# Substitutions in a minibinder against an IS30 family transposase

The target is an IS30 family transposase from Alphaproteobacteria.

Target sequence: MARCRRRTRYQRKPRGLFIPASNTIEQRPPEIATRTGFGHWEGDLMMFRRELGQHNLTSLVERQSRYTILARNRHRTSAGVVSGMIEKLQALPAPARQSITFDRGPEFSSYRLLKHKLGIDSCFCKPQAPWQKGTVENTNGRVRRFLSRDTDIAVLSEQTLLDLCERLNETPRKCLGYRTPAEVLTNALDPGLPELRNSDQRSPGSPWVRGYP

Starting binder: MLTGAQRKYKRELKERIEQLREELIVNIEIFSKFIKAGKEESEEGKEVFSKIDRITEEIKILIYKLKQ

All structures and binding effects described here are computed, not measured.

## Step 1: I35D and D53N

Applied to the starting binder, I35D and D53N are predicted to benefit binding. I35, in the first helix, only rests against target R112. D35 keeps that contact, forms a salt bridge with R112 and hydrogen-bonds to target H116. In the second helix, N53 trades the salt bridge to target K117 for a hydrogen bond, while binder E40 loses its packing on H116. A carboxylate beside an arginine plausibly helps, though neither substitution is tested alone. Both carry forward.

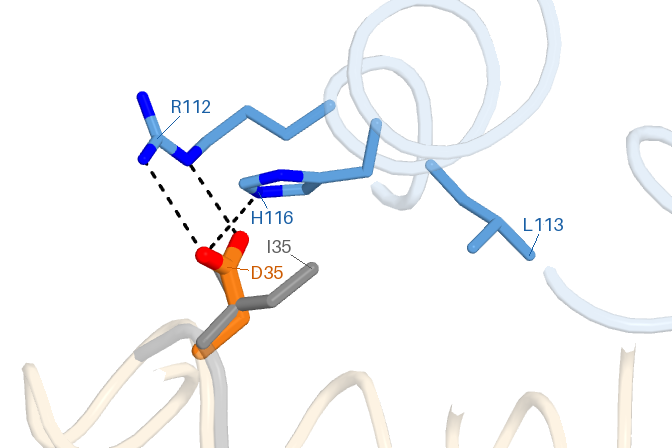
I35D beside target R112, L113 and H116, with the old side chain gray, the new one orange and target residues blue. These views use one predicted model apiece and draw its polar contacts as dashes; some don't hold up in repeat predictions, and the text doesn't count them.

## Step 2: E40Q and K60R

E40Q and K60R probably leave the binder holding the target far less tightly, with no reliable pose. In the running best, loop residue E40 only grazes target R112 and H116, and K60 in the second helix grazes target Q90. Such faint contacts do not explain so large a loss. Both substitutions are dropped.

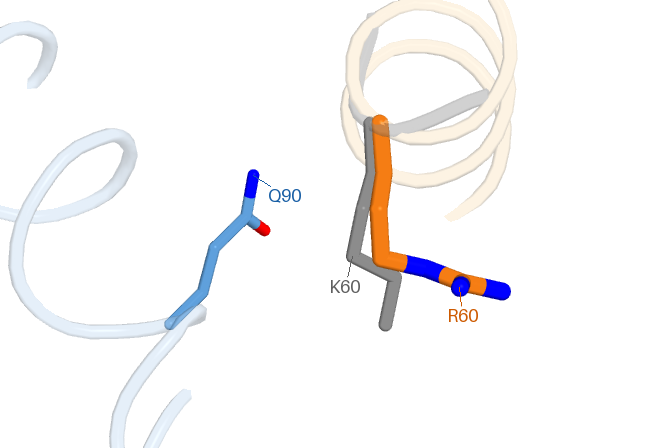
K60R near target Q90, overlaid on the earlier pose.

## Step 3: F49Y and K60M

Once F49Y and K60M are made, the binder is expected to grip much more loosely than the running best, and its placement becomes uncertain. F49, in the second helix, lies against target L113, H116 and K117. An added hydroxyl may fit poorly there, although removing the charge of K60 near target Q90 could also matter. Neither is kept.

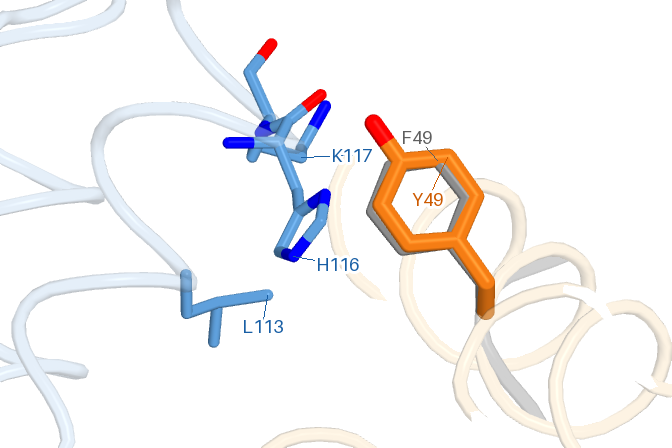
F49Y with target L113, H116 and K117, overlaid on the earlier pose.

## Step 4: E22W and I25W

After E22W and I25W, the binder likely binds far more loosely, and no dependable complex emerges. Both sit in the first helix, where E22 pairs with target R74 and I25 covers target A79 and G80. Tryptophan cannot replace the salt bridge, and it may be too bulky where the binder comes close to those small residues. The running best stands.

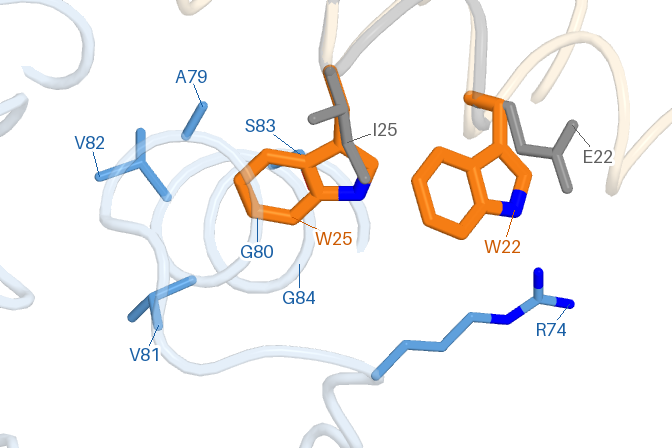
E22W and I25W near target R74, A79, G80 and S83, overlaid on the earlier pose.

## Step 5: L24P and N53L

L24P and N53L are predicted to be highly detrimental, leaving the binder without a trustworthy position. L24 rests on target S83, and a proline here could distort the first helix. Leucine at 53 cannot reproduce the hydrogen bond from N53 to target K117. Either could be responsible, and both are discarded.

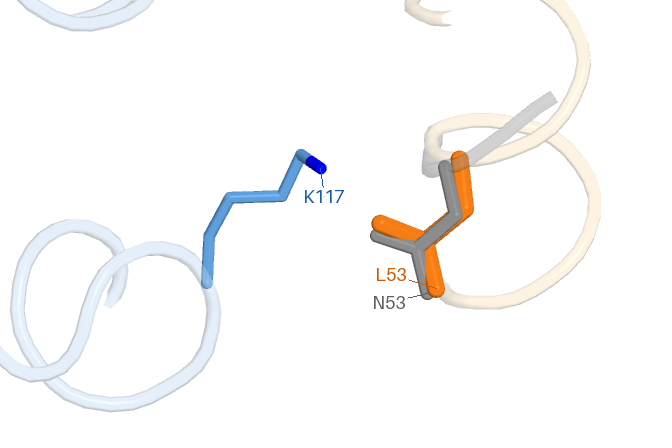
N53L beside target K117, overlaid on the earlier pose.

## Step 6: I28L and F31I

I28L with F31I probably weakens binding greatly, and the pose is unresolved. In the first helix, I28 touches target A79, S83 and L113, while F31 lies against target L113 and H116. The new side chains are still hydrophobic, but one branches differently and the other lacks a ring, which suggests that shape matters here. The pair is set aside.

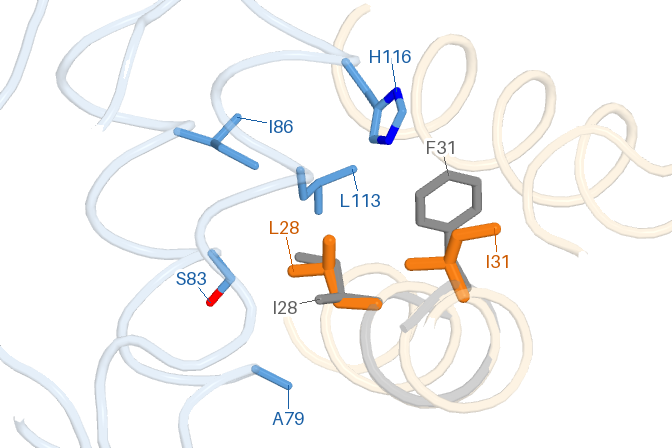
I28L and F31I near target A79, S83, L113 and H116, overlaid on the earlier pose.

## Step 7: I28T and A37L

With I28T and A37L in place, the binder is expected to grip more tightly than the running best. T28 keeps isoleucine's β-branching and its packing on target A79 and L113, and adds a hydrogen bond to target S83. Position 37 has no lasting target contact before or after, so T28 is the likelier contributor, though it is not isolated.

Elsewhere, binder R21 gains a salt bridge with target E158, E18 comes near that same negative charge, and E40 returns to target H116. Binder E29 and I63 lose their packing on target A79 and E87, respectively. This becomes the running best.

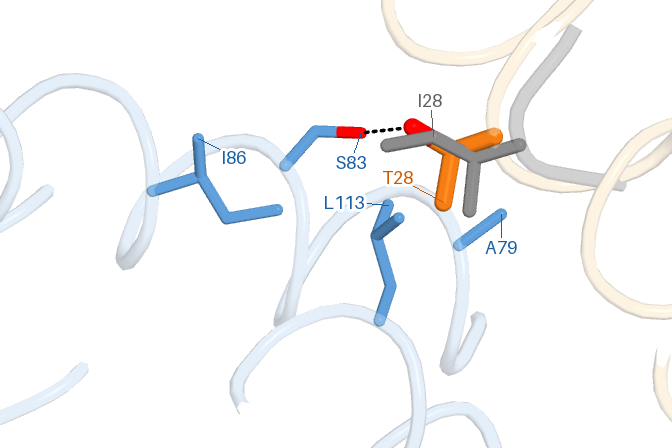
I28T among target A79, S83, I86 and L113.

## Step 8: F31M and D35S

After F31M and D35S, binding is likely much looser, with no settled pose. Flexible methionine replaces the flat ring against target L113 and H116, and serine gives up the salt bridge to target R112. Weakening adjacent turns of the first helix's binding face together may be too much. Neither carries forward.

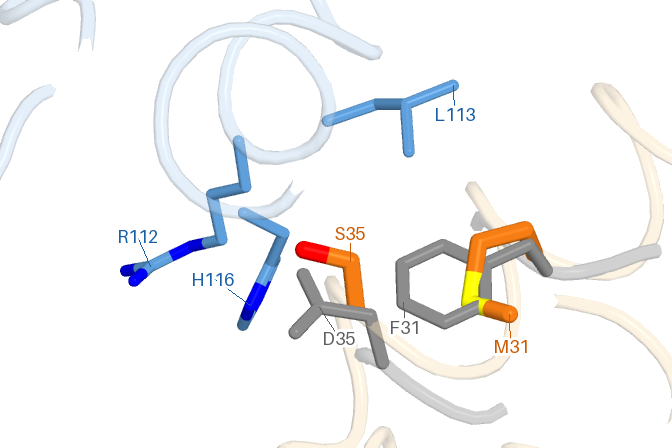
F31M and D35S near target R112, L113 and H116, overlaid on the earlier pose.

## Step 9: E22P and I63F

The prediction for E22P and I63F is a severe loss of binding and an uncertain placement. Proline removes the salt bridge from E22 to target R74 and may bend the first helix. I63, late in the second helix, only brushes target E87, and phenylalanine offers that carboxylate no charged partner. The running best is unchanged.

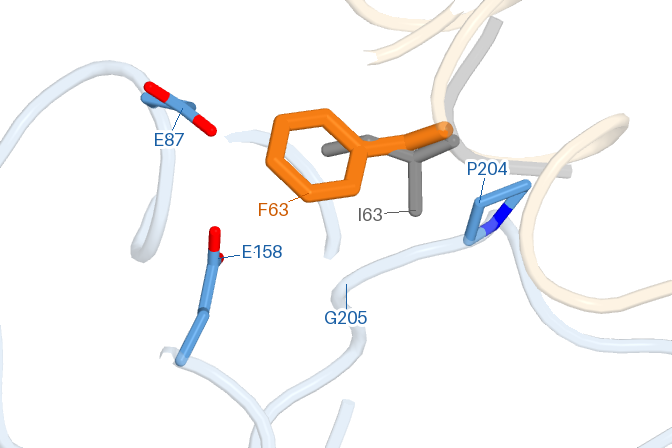
I63F near target E87 and E158, overlaid on the earlier pose.

## Step 10: L24A and F49W

L24A and F49W probably leave the binder far less tightly bound, without a credible pose. Alanine shortens the side chain resting on target S83, while tryptophan enlarges the ring against target L113, H116 and K117. As in step 3, the site at 49 may have little spare room, but a second substitution again clouds the cause. Both are dropped.

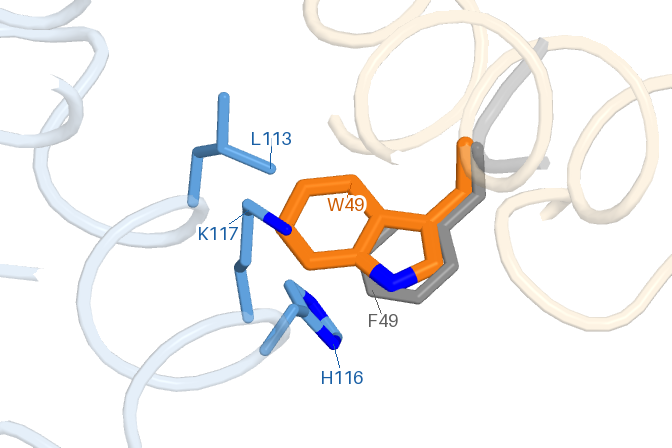
F49W with target L113, H116 and K117, overlaid on the earlier pose.

## Step 11: D35V and K67E

Once D35V and K67E are made, the modelled grip is much looser than that of the running best, and the pose is unreliable. Valine cannot make the polar contacts of D35 with target R112 and H116. Near the binder's C terminus, K67 hydrogen-bonds to the backbone of target P213, and glutamate cannot act as a donor in its place. Neither is retained.

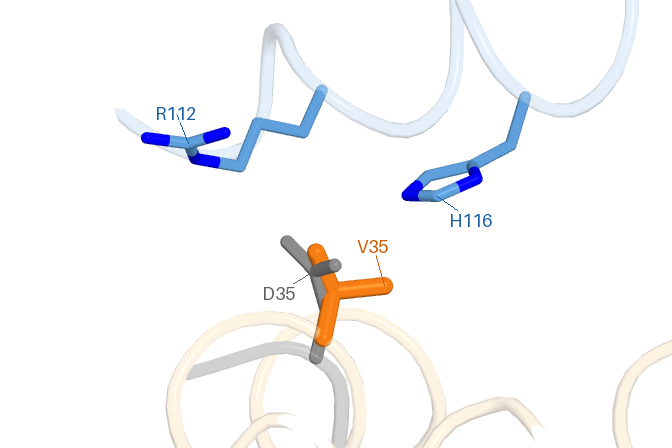
D35V near target R112 and H116, overlaid on the earlier pose.

## Step 12: D35I and N53L

After D35I and N53L, the binder likely binds far more weakly and has no well-defined position. The pair removes the polar links to target R112, H116 and K117. The starting binder has a pose with I35, whereas N53L also appears in step 5, so suspicion leans toward leucine facing the lysine. The running best stays.

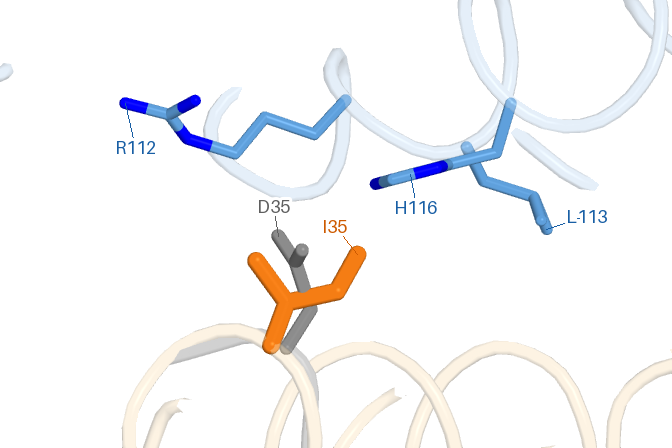
D35I near target R112, L113 and H116, overlaid on the earlier pose.

## Step 13: E40K and K60R

Applied to the running best, E40K and K60R are predicted to harm binding badly, with no convincing complex. By now E40 rests against target H116, and K60 against target Q90. Lysine at 40 could be repelled by nearby target R112. However, step 2 also combines K60R with loss of the E40 charge, so the two effects cannot be separated. Both are discarded.

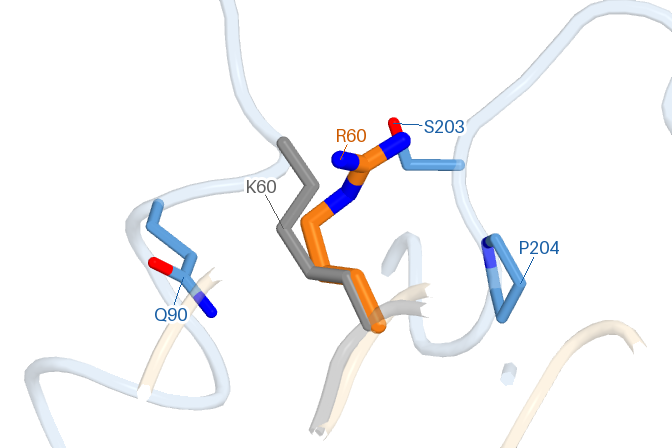
K60R near target Q90, S203 and P204, overlaid on the earlier pose.

## Step 14: K60P and I63K

Probably, K60P and I63K leave the binder holding the target more tightly. Where I63 only skims target E87, K63 forms salt bridges with target E87 and E158, despite lying near the positive target K88. P60 keeps just a faint touch on target Q90, and binder N53 regains its packing on target K117.

Charge pairing at 63 is the plausible source of the gain. Proline usually strains a helix, and the contacts do not show why it is accommodated here. Both carry forward.

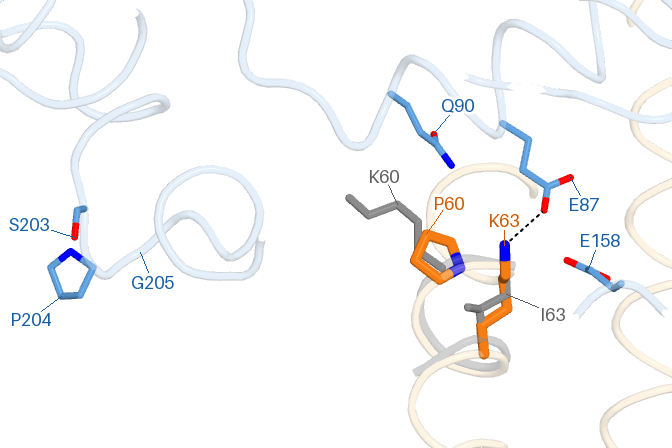
K60P and I63K near target E87, Q90 and E158.

## Step 15: F31Y and D35A

With F31Y and D35A, the binder is expected to grip about as tightly as the running best. Y31 keeps the ring against target L113 and H116 and adds a hydrogen bond to H116. A35 still touches target R112 but loses the salt bridge and its own hydrogen bond to H116. Binder S32 gains packing on target S110, while N53 loses its packing on target K117.

The tyrosine hydroxyl may offset the missing carboxylate, and D35 appears dispensable in this combination. The running best is retained.

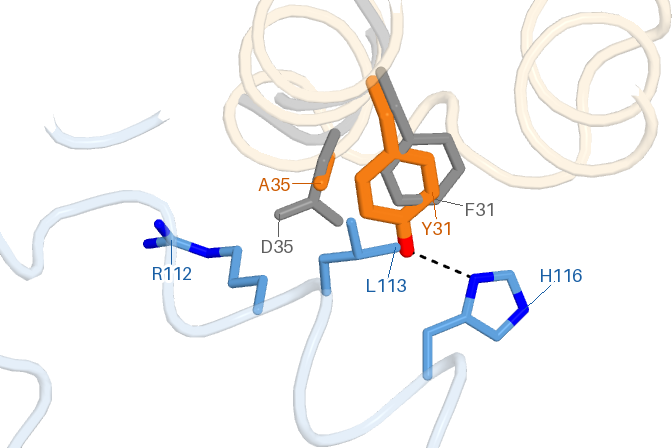
F31Y and D35A beside target R112, L113 and H116.

## Step 16: I25H and T28F

After I25H and T28F, the binder likely binds much more loosely, in a shifted pose. H25 still covers target A79 and G80, and also touches target H75 and hydrogen-bonds to target T77. F28 lies against target S83, I86 and L113, losing the hydrogen bond to S83 and the contact with A79.

The first helix gains further contacts through E22, E29 and S32. In the second, F49 and I52 come off target L113, and N53 stops packing on target K117. The larger rings seem to prop the second helix away from the target. Neither is kept.

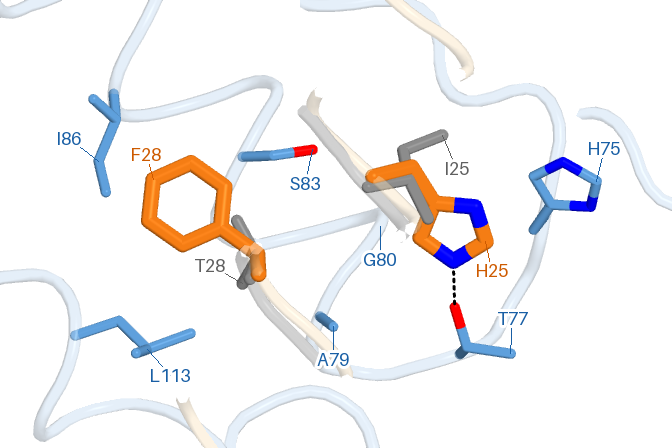
I25H and T28F among target H75, T77, A79, G80, S83, I86 and L113.

## Step 17: F31W and P60D

F31W and P60D are predicted to be strongly detrimental, and the binder's placement is left in doubt. Tryptophan may be too large for the site on target L113 and H116 that accepts phenylalanine or tyrosine. P60 hardly meets target Q90, so its contacts say little about the effect of aspartate. Both are set aside.

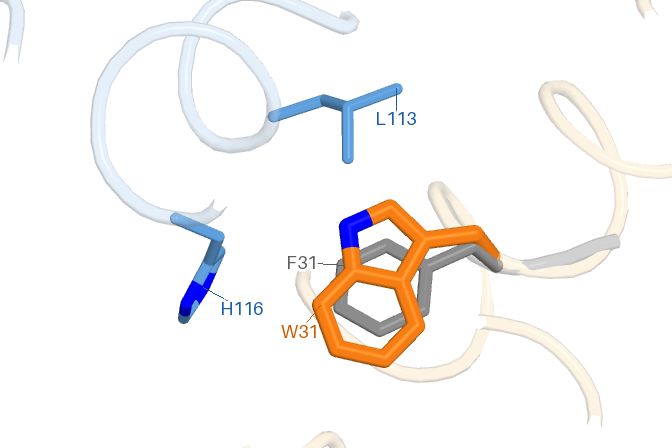
F31W near target L113 and H116, overlaid on the earlier pose.

## Step 18: I25A and I52R

I25A and I52R probably loosen binding sharply, and no firm pose results. Alanine provides less cover for target A79 and G80. In the second helix, I52 packs against target L113, so arginine would bring a charge to a hydrophobic contact close to the positive target K117. Neither carries forward.

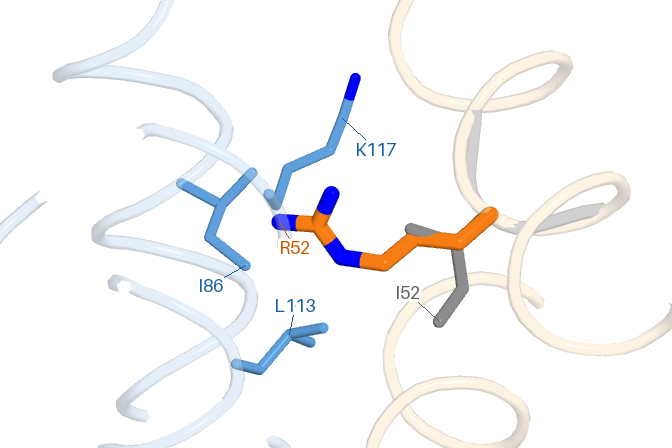
I52R near target I86, L113 and K117, overlaid on the earlier pose.

## The final design

The best design overall comes from step 14 and carries I28T, I35D, A37L, D53N, K60P and I63K. It is predicted to bind far better than the starting binder, with a confidently modelled interface.

Final binder: MLTGAQRKYKRELKERIEQLREELIVNTEIFSKFDKLGKEESEEGKEVFSKINRITEEIPILKYKLKQ

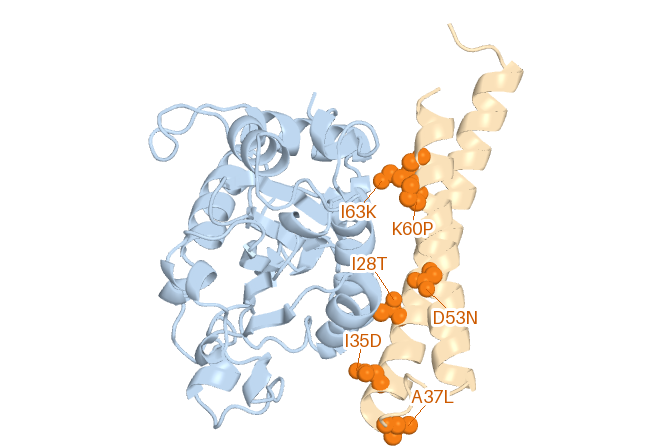
The final complex, with the target pale blue, the binder pale orange and side chains that differ from the start as orange spheres.

## What this target wants from a binder

The predictions favor a closely fitted hydrophobic center. Binder F31, F49 and I52 gather on target L113, with the rings also against H116, while L24 and I25 cover target S83, A79 and G80. Position 31 suits phenylalanine, or tyrosine when paired with A35. Position 28 suits a small β-branched residue, preferably threonine, which can hydrogen-bond to target S83.

Around that center, they favor complementary charges: binder E22 for target R74, D35 for target R112, and R21 and K63 for target E87 and E158. Small polar side chains complete the interface, with binder S32 at target S110, and N53 and T56 at target K117.

The predictions disfavor tryptophan at 22, 25, 31 or 49, a ring at 28, proline at 22 or 24, arginine at 52 or 60, leucine at 53, and loss of the acidic side chain at 40. Every substitution is tested in a pair, so these preferences for single positions remain inferences.